User: A binder for this site on a DUF4272 domain-containing protein faces mixed chemistry: oily side chains to cover, with hydroxyls and acids close by that need partners or water. How can a nanobody accommodate both?

The target sequence is MDYQIIRKNHVAALADDGFKVSPGLPLSHEKQPVWQLRSREEIAARLFALDALITWVLMTEENAPSERIRGYVARNHLRDYMTEQERCIMDFQRESAAHWHTSTIGWRLENMWALAWVLGFEMKPQVNIGQLPDSITQAMIFEFLPGLNASIQDLLEQHKSRSFEEVAELEDLFYCAHNAVRSAQNGGDTVPEHYDPIVDGGTIHERRHSLTWCLSPGVSWEETNLRT

The starting nanobody is QLQLQESGPGLVKPSETLSLTCTVSGGPVLGFLVSRGWIRQPPGKGLEWIGDIYISGTTKYNPSLENRVTISVDTSKNQFSLKLSSVTAADTAVYYCARRRFDLDGRSRIDVRGQGTLVTVSS

Backbone model:
């Protein structure tokens, strides 16, 4: 794939939307030790881990019983695909997890959108919309994901994953948008007037985190290089 | 666009329960990165936070009010409500319902607010 042509097209498209990318922005893959798509199994396990985490914190016991969630985590070995903080949240009682994390855990839905898209979810992550729409969240959680009794293989058998080229192209778009957002966070006039560089810009960061991680095998979630 | 509108009695007797409803239009009453809440402004004073409710069902209340406050949601009507029990003249204020958004660090701001409704506590 020709990264220079892709970059030029992304800079132009972002400019049309009101995002100003820094001149001479490096290619994202120059900052990573390996640049290839992770296995579908690893990506699905991370998606399922985030699904379990969101469900633990945000769903009621009636709608998602704790023993069902624990079974889902155990069946799919999801603790290995959680960060230390995420494992700590899962170790809380449901009410405590909700008390401490209900206001912020929803940011993981932005990570999930990009991961789901890589695995075949049809709704492509967008740059210029801000937070993930509820309709996409509902489709992702209740239609694309196969439910708490399922395995990773159930998901992988039903969907065709995106190619390395498709993922790398979308990652470059988000890398460019992330540069514009960071410039705006530092006082630049580099995002559209209606776009909040903190709250809307956080969505760019989280979606890019997932895409860059998918293309950085061997790099942990926490150590994924998101410099722009 | 999301809009919030307060409704309820403008006059409440001392020792009774103040009850207000917020009707949400242009969007759902519950959301994953927002909370729904109530603030008030007593005459001549600053804004005072009352409490918030989250999609998880968690409520968080101002400690000074928590033993008298209940916030609840009716998803079938796309509404959330405030009950403040055992009111006194000190509870006279303009009451606003609000949407609160959260950044990655959990810091928040109110980004949508109703126009407010005056509630007077008087015999």
């Amino acid at each position: 794939m020709d990264y220079q042509i892709i970059r030029k097209n992304h800079v132009a498209a972002l400019a049309d939307d009101g995002f100003k990318v820094s001149p001479g922005l490096p290619l994202s893959h120059e900052k990573q030790p390996v640049w290839q798509l992770r296995s579908r199994e690893e990506i699905a396990a991370r998606l399922f881990a985030l699904d379990a985490l969101i469900t633990w914190v945000l769903m009621t016991e009636e709608n998602a019983p704790s023993e069902r969630i624990r079974g889902y985590v155990a069946r799919n070995h999801l603790r290995d695909y959680m960060t230390e903080q995420e494992r700590c949240i899962m170790d809380f009682q449901r009410e405590s997890a909700a008390h401490w994390h209900t206001s912020t855990i929803g940011w993981r839905l932005e990570n999930m959108w990009a991961l789901a898209w890589v695995l075949g979810f049809e709704m492509k992550p967008q740059v210029n919309i801000g937070q993930l729409p509820d309709s996409i969240t509902q489709a992702m959680i209740f239609e694309f994901l196969p439910g708490l009794n399922a395995s990773i293989q159930d998901l992988l058998e039903q969907h065709k994953s995106r190619s390395f080229e498709e993922v790398a192209e979308l990652e470059d778009l988000f890398y460019c948008a992330h540069n514009a957002v960071r410039s705006a966070q530092n006082g630049g006039d580099t995002v559209p007037e209606h776009y909040d560089p903190i709250v809307d810009g956080g969505t760019i960061h989280e979606r890019r985190h997932s895409l860059t991680w998918c293309l950085s095998p061997g790099v942990s979630w926490e150590e994924t290089n998101l410099r722009t | 666009q999301l809009q919030l509108q307060e409704s309820g009695p403008g006059l409440v007797k001392p020792s009774e329960t103040l009850s207000l409803t917020c009707t949400v239009s242009g969007g759902p009453v519950l959301g994953f990165l927002v909370s729904r809440g109530w603030i008030r402004q007593p005459p001549g004073k600053g804004l005072e936070w009352i409490g918030d409710i989250y999609i998880s069902g968690t409520t968080k209340y101002n400690p000074s009010l928590e033993n008298r406050v209940t916030i609840s949601v009716d998803t079938s009507k796309n509404q959330f409500s405030l009950k403040l029990s055992s009111v006194t003249a000190a509870d006279t204020a303009v009451y606003y319902c609000a949407r609160r958004r959260f950044d990655l660090d959990g810091r928040s701001r109110i980004d949508v607010r109703g126009q407010g409704t005056l509630v007077t506590v008087s015999s």

Reply: Initially, the binder's CDR1 loop covers target L58, W107 and L109, CDR2 lies against target T102, and CDR3 reaches from target W107 toward D196 and E206. All structures and binding effects here come from computation, not experiment. Numbering is sequential along each chain, with no antibody scheme, and each trial is compared with the reference, the best design so far.

User: What do binder R101->H and G106->N do together?

Reply: Predicted affinity falls sharply. In CDR3, R101 hydrogen-bonds to target Q131 and rests on V199, while binder G106 grazes target T104. The variant cannot be placed reliably, so its contacts are unknown, and neither change can be singled out.

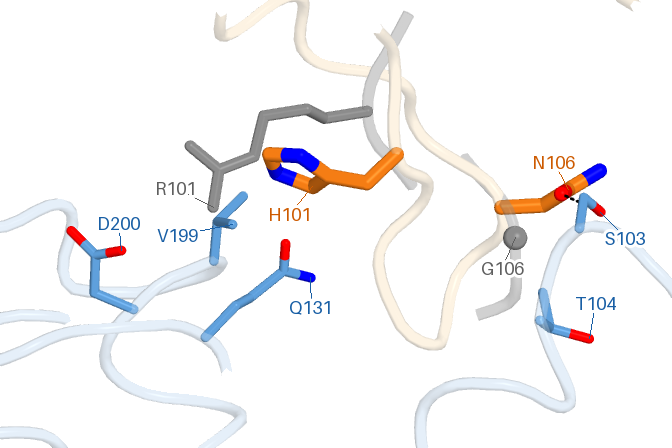
R101->H and G106->N near target T104, Q131 and V199, with old side chains gray, new ones orange and target residues blue. Throughout, dashed lines are the polar contacts of just the one model drawn; a bond that most other predictions lack is treated as absent in the text.

User: What about F32->Y in CDR1 with S56->D in CDR2?

Reply: This pair is predicted to bind far more weakly. Binder F32 contacts target L58, L109 and T137, and binder S56 touches target L58 while hydrogen-bonding to T102. No dependable arrangement emerges for the variant. A charge beside leucine could be costly, but this trial cannot separate the changes.

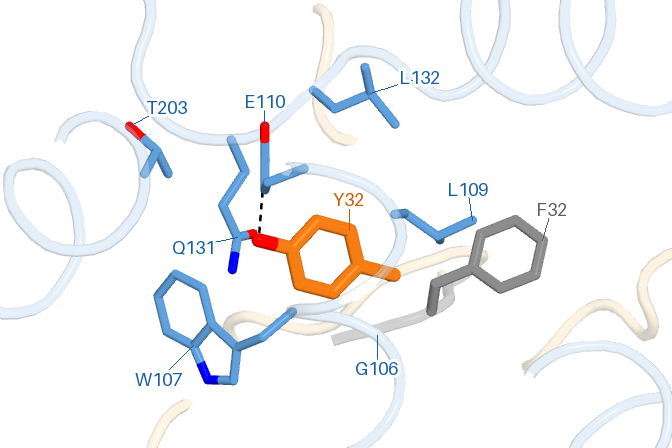
F32->Y with target W107, L109, E110 and Q131.

User: And S56->I alone?

Reply: Predicted affinity is much lower, and the binding geometry is uncertain. Isoleucine lacks the hydroxyl that bonds to target T102 and adds branched bulk, suggesting that this position needs something small and polar.

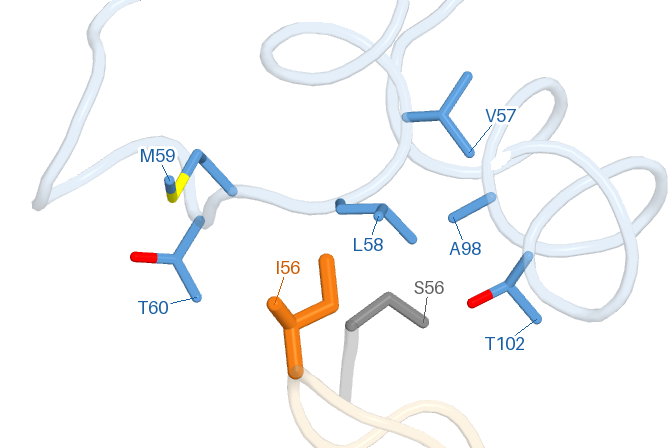
S56->I laid onto the earlier design's pose, near target L58, A98 and T102.

User: How does S56->G fare with D105->F in CDR3?

Reply: The combination is predicted to be deleterious. Glycine cannot make serine's hydrogen bond, and phenylalanine replaces an aspartate that only brushes target T104. Without a trustworthy model of the complex, either could be responsible. The starting design remains the reference.

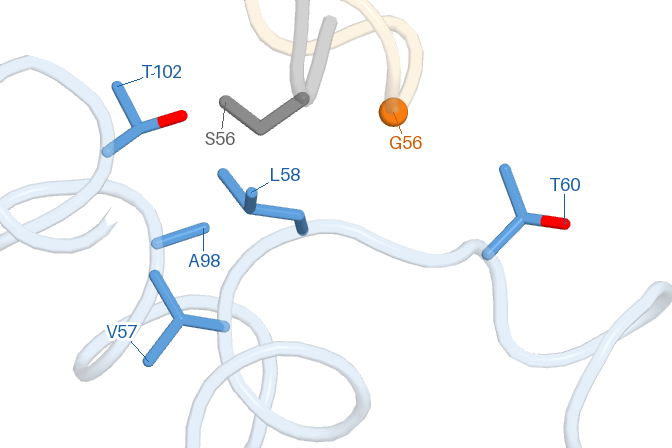
S56->G beside target L58 and T102.

User: What does F32->Y do by itself?

Reply: Predicted affinity rises greatly, and this becomes the reference. Tyrosine keeps phenylalanine's packing against target L58, L109 and T137. Elsewhere, binder L104 gains contact with target G202, while hydrogen bonds from binder R101 to target Q131 and from the binder F102 backbone to target W107 disappear.

A ring with a hydroxyl may suit this partly polar patch, though the contacts do not explain so large a gain. The result points to S56->D as the likely liability in the earlier pair.

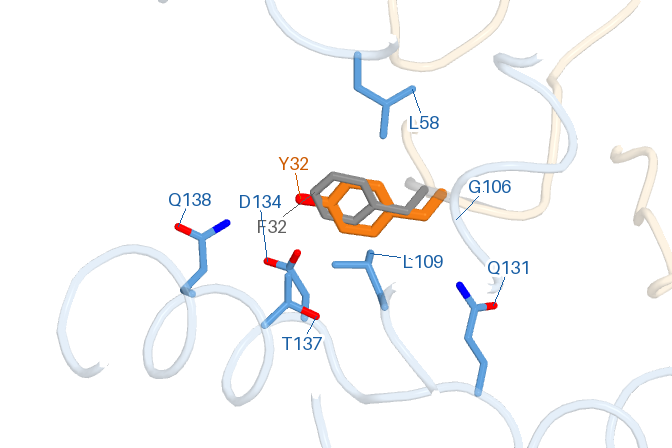
F32->Y among target L58, L109, Q131 and T137.

User: What follows from T58->V in CDR2 and L104->R in CDR3?

Reply: The design is predicted to bind more tightly, and both changes carry forward. Where threonine touches target T102, valine also reaches A98 and H99. Arginine retains leucine's contacts with target W107, G202, H205 and E206, adding a hydrogen bond to H205 and a salt bridge with E206. Broader packing or charge pairing could each contribute.

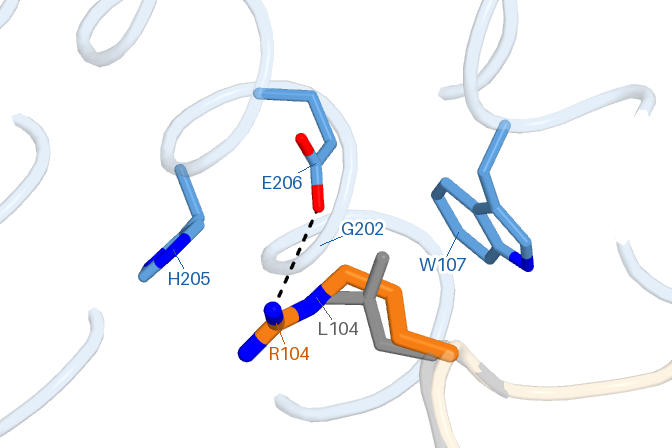
L104->R with target W107, G202, H205 and E206.

User: Suppose R36->N in CDR1 comes with R100->S, F102->L and D105->E in CDR3?

Reply: Predicted affinity is higher, so all four enter the reference. Binder positions 36 and 100 have no persistent target contact before or after. Binder L102 keeps the packing on target S103 and restores the backbone hydrogen bond to W107, while binder E105 skims target T104.

Binder I55 now meets target L58, but binder K60 loses its bond to the target H99 backbone, and binder D103 leaves target I198. No single change can take the credit.

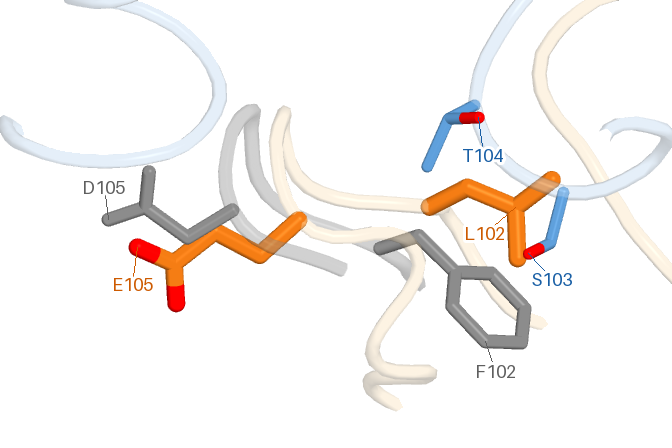
F102->L and D105->E near target S103 and T104.

User: What happens with R104->P?

Reply: The change is predicted to be neutral and is not kept. Proline stays against target W107 but gives up G202, H205 and the E206 salt bridge. That charge pair therefore seems dispensable, unless proline compensates by stiffening the loop.

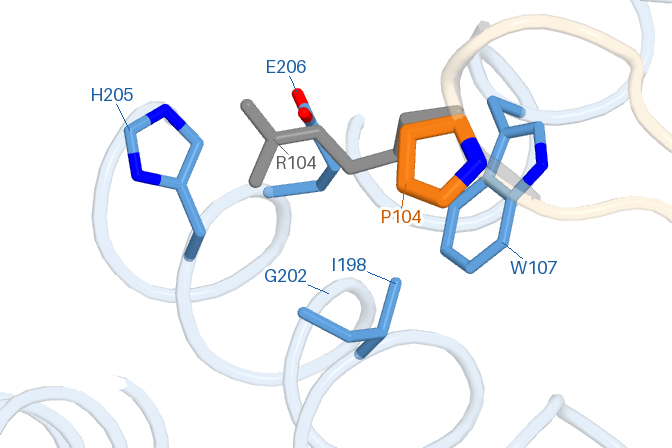
R104->P near target W107, H205 and E206.

User: And P28->Y in CDR1 together with V58->Q?

Reply: Predicted affinity is about the same, so the reference stands. Binder P28 has only glancing contact with target D134, and tyrosine finds no lasting partner. Glutamine preserves valine's packing on target A98 and T102, touches H99 and hydrogen-bonds to E95. Additional contacts need not bring a net gain.

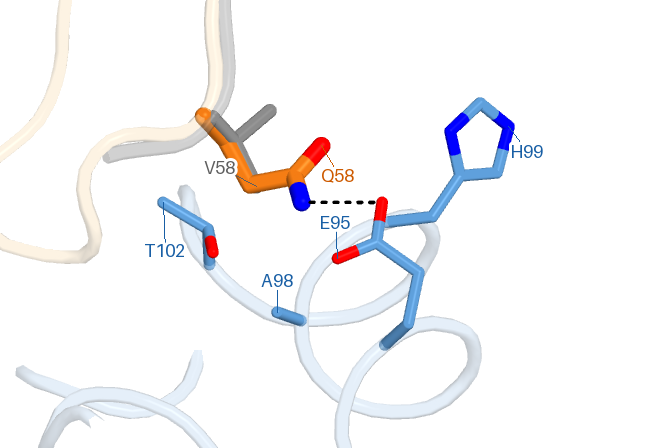
V58->Q with target E95, A98, H99 and T102.

User: How does binder G106->K turn out?

Reply: It is predicted to be strongly deleterious. Glycine lightly touches target S103 and T104, whereas lysine lies against T104. The loop may have little room here, or need a backbone shape that glycine adopts most easily.

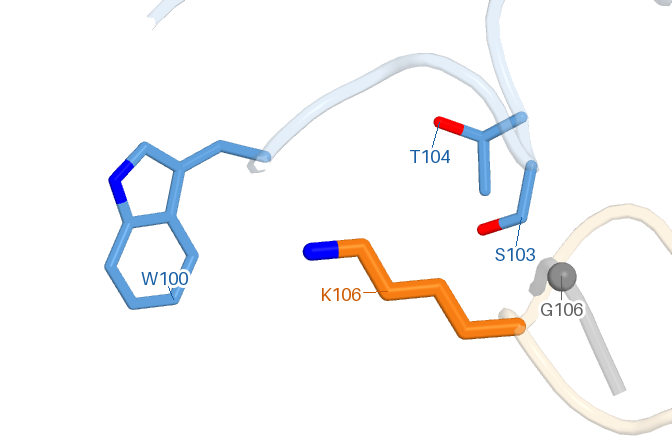
Binder G106->K near target W100, S103 and T104.

User: What about G106->T at that same position?

Reply: Predicted affinity again falls steeply. Threonine also settles against target T104, but is short and uncharged. Losing glycine thus looks a likelier cause than lysine's length or charge, which also fits the earlier pair containing G106->N.

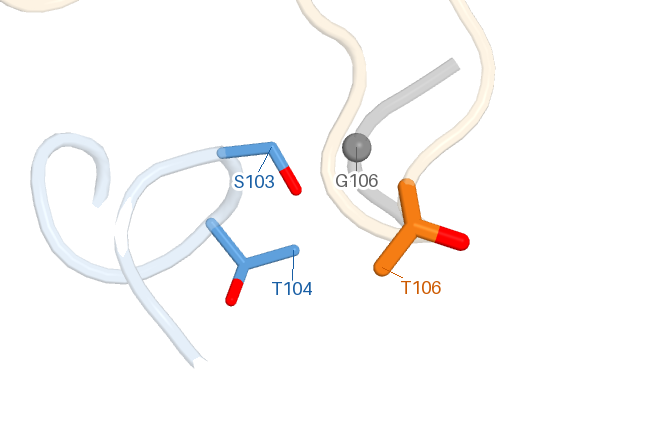
Binder G106->T beside target S103 and T104.

User: What is the effect of S56->E?

Reply: The variant is predicted to bind much more weakly. Glutamate still touches target L58 but loses the hydrogen bond to T102, and the binder L102 backbone loses its bond to target W107. A compact hydroxyl seems to fit where a long acid does not.

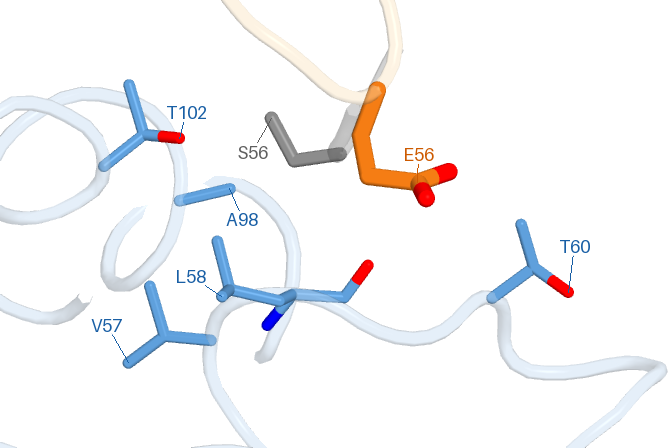
S56->E with target L58, A98 and T102.

User: And R109->Y in CDR3?

Reply: Predicted affinity holds roughly level, and arginine stays. The salt bridge with target D196 gives way to ring packing on target V199, apparently an even exchange.

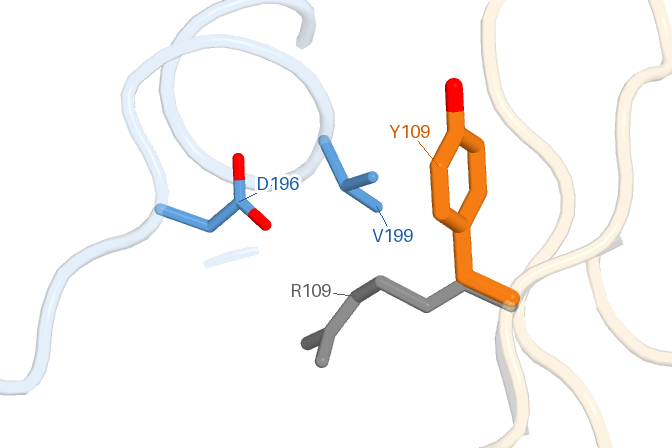
R109->Y near target D196 and V199.

User: How do I55->S, S56->G, L102->F and D103->N behave together?

Reply: Predicted affinity is far lower. In the reference, binder I55 and S56 cover target L58, the serine bonds to target T102, and the backbones of binder L102 and D103 bond to target W107. The variant has no reliable placement. Trimming CDR2 may remove useful contacts, but the CDR3 changes could matter too.

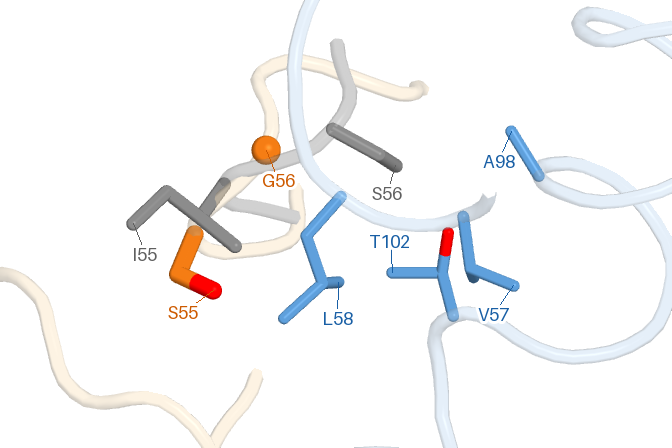
S56->G and I55->S beside target V57, L58 and T102.

User: What does L33->P do in CDR1?

Reply: Predicted affinity falls. Proline keeps leucine's contacts with target W107 and Q131 but loses target G106. Binder Y32 shifts off target L58 and T137, touching target G106 and forming a backbone hydrogen bond to Q131. Proline's constrained ring may reshape the loop at its neighbour's expense.

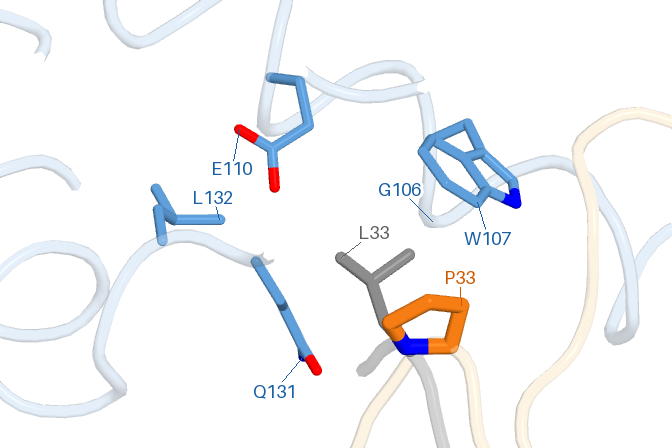
L33->P with target G106, W107 and Q131.

User: And L30->F in the same loop?

Reply: This is predicted to be neutral, leaving the reference unchanged. Leucine scarcely reaches target D134, and phenylalanine makes no stable contact, suggesting a peripheral position. Binder K60 regains its bond to the target H99 backbone without evident benefit.

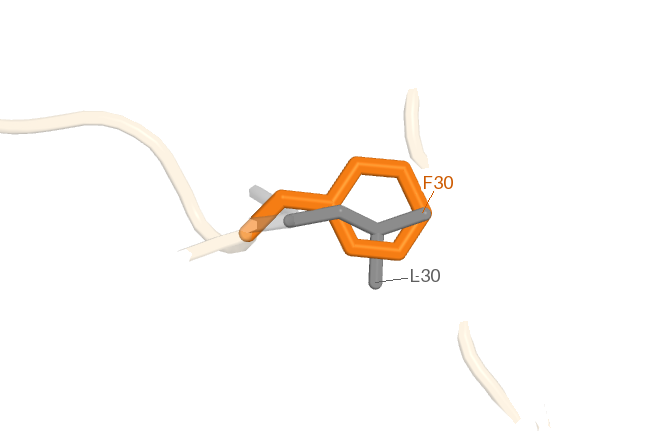
L30->F, with no target residue close enough to be drawn.

User: Which design is best overall?

Reply: The one carrying F32->Y, R36->N, T58->V, R100->S, F102->L, L104->R and D105->E. It is predicted to bind far more tightly than the start, with a confidently modelled interface.

Its sequence is QLQLQESGPGLVKPSETLSLTCTVSGGPVLGYLVSNGWIRQPPGKGLEWIGDIYISGVTKYNPSLENRVTISVDTSKNQFSLKLSSVTAADTAVYYCARSRLDREGRSRIDVRGQGTLVTVSS

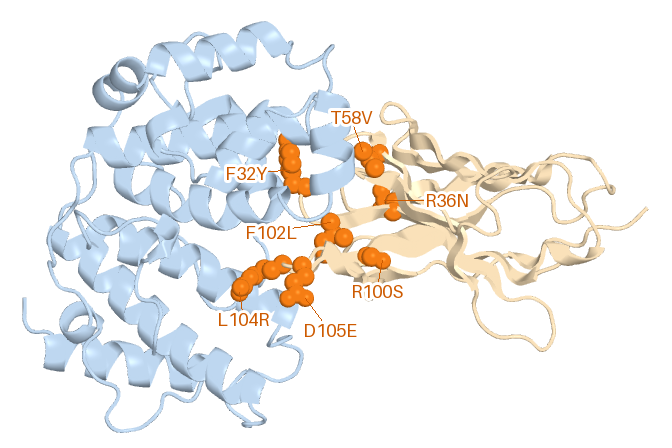
The final complex, with the target pale blue, the binder pale orange and side chains that differ from the start as orange spheres.

User: What does this target want from a binder?

Reply: The predictions favor tyrosine at binder 32 over target L58, L109 and T137, and leucine at binder 33 against target W107. In CDR2, they favor serine at 56 bonding to target T102, with binder Y54, I55 and V58 packing nearby.

In CDR3, the backbone at 102 and 103 bonds to target W107, arginine or proline at 104 rests against it, and glycine is preferred at 106. Binder R101, R104 and R109 pair with target D200, E206 and D196, although R104 and R109 each have a replacement with little predicted cost.

The changes to avoid are proline at binder 33, bulk or negative charge at binder 56, and an added side chain at binder 106.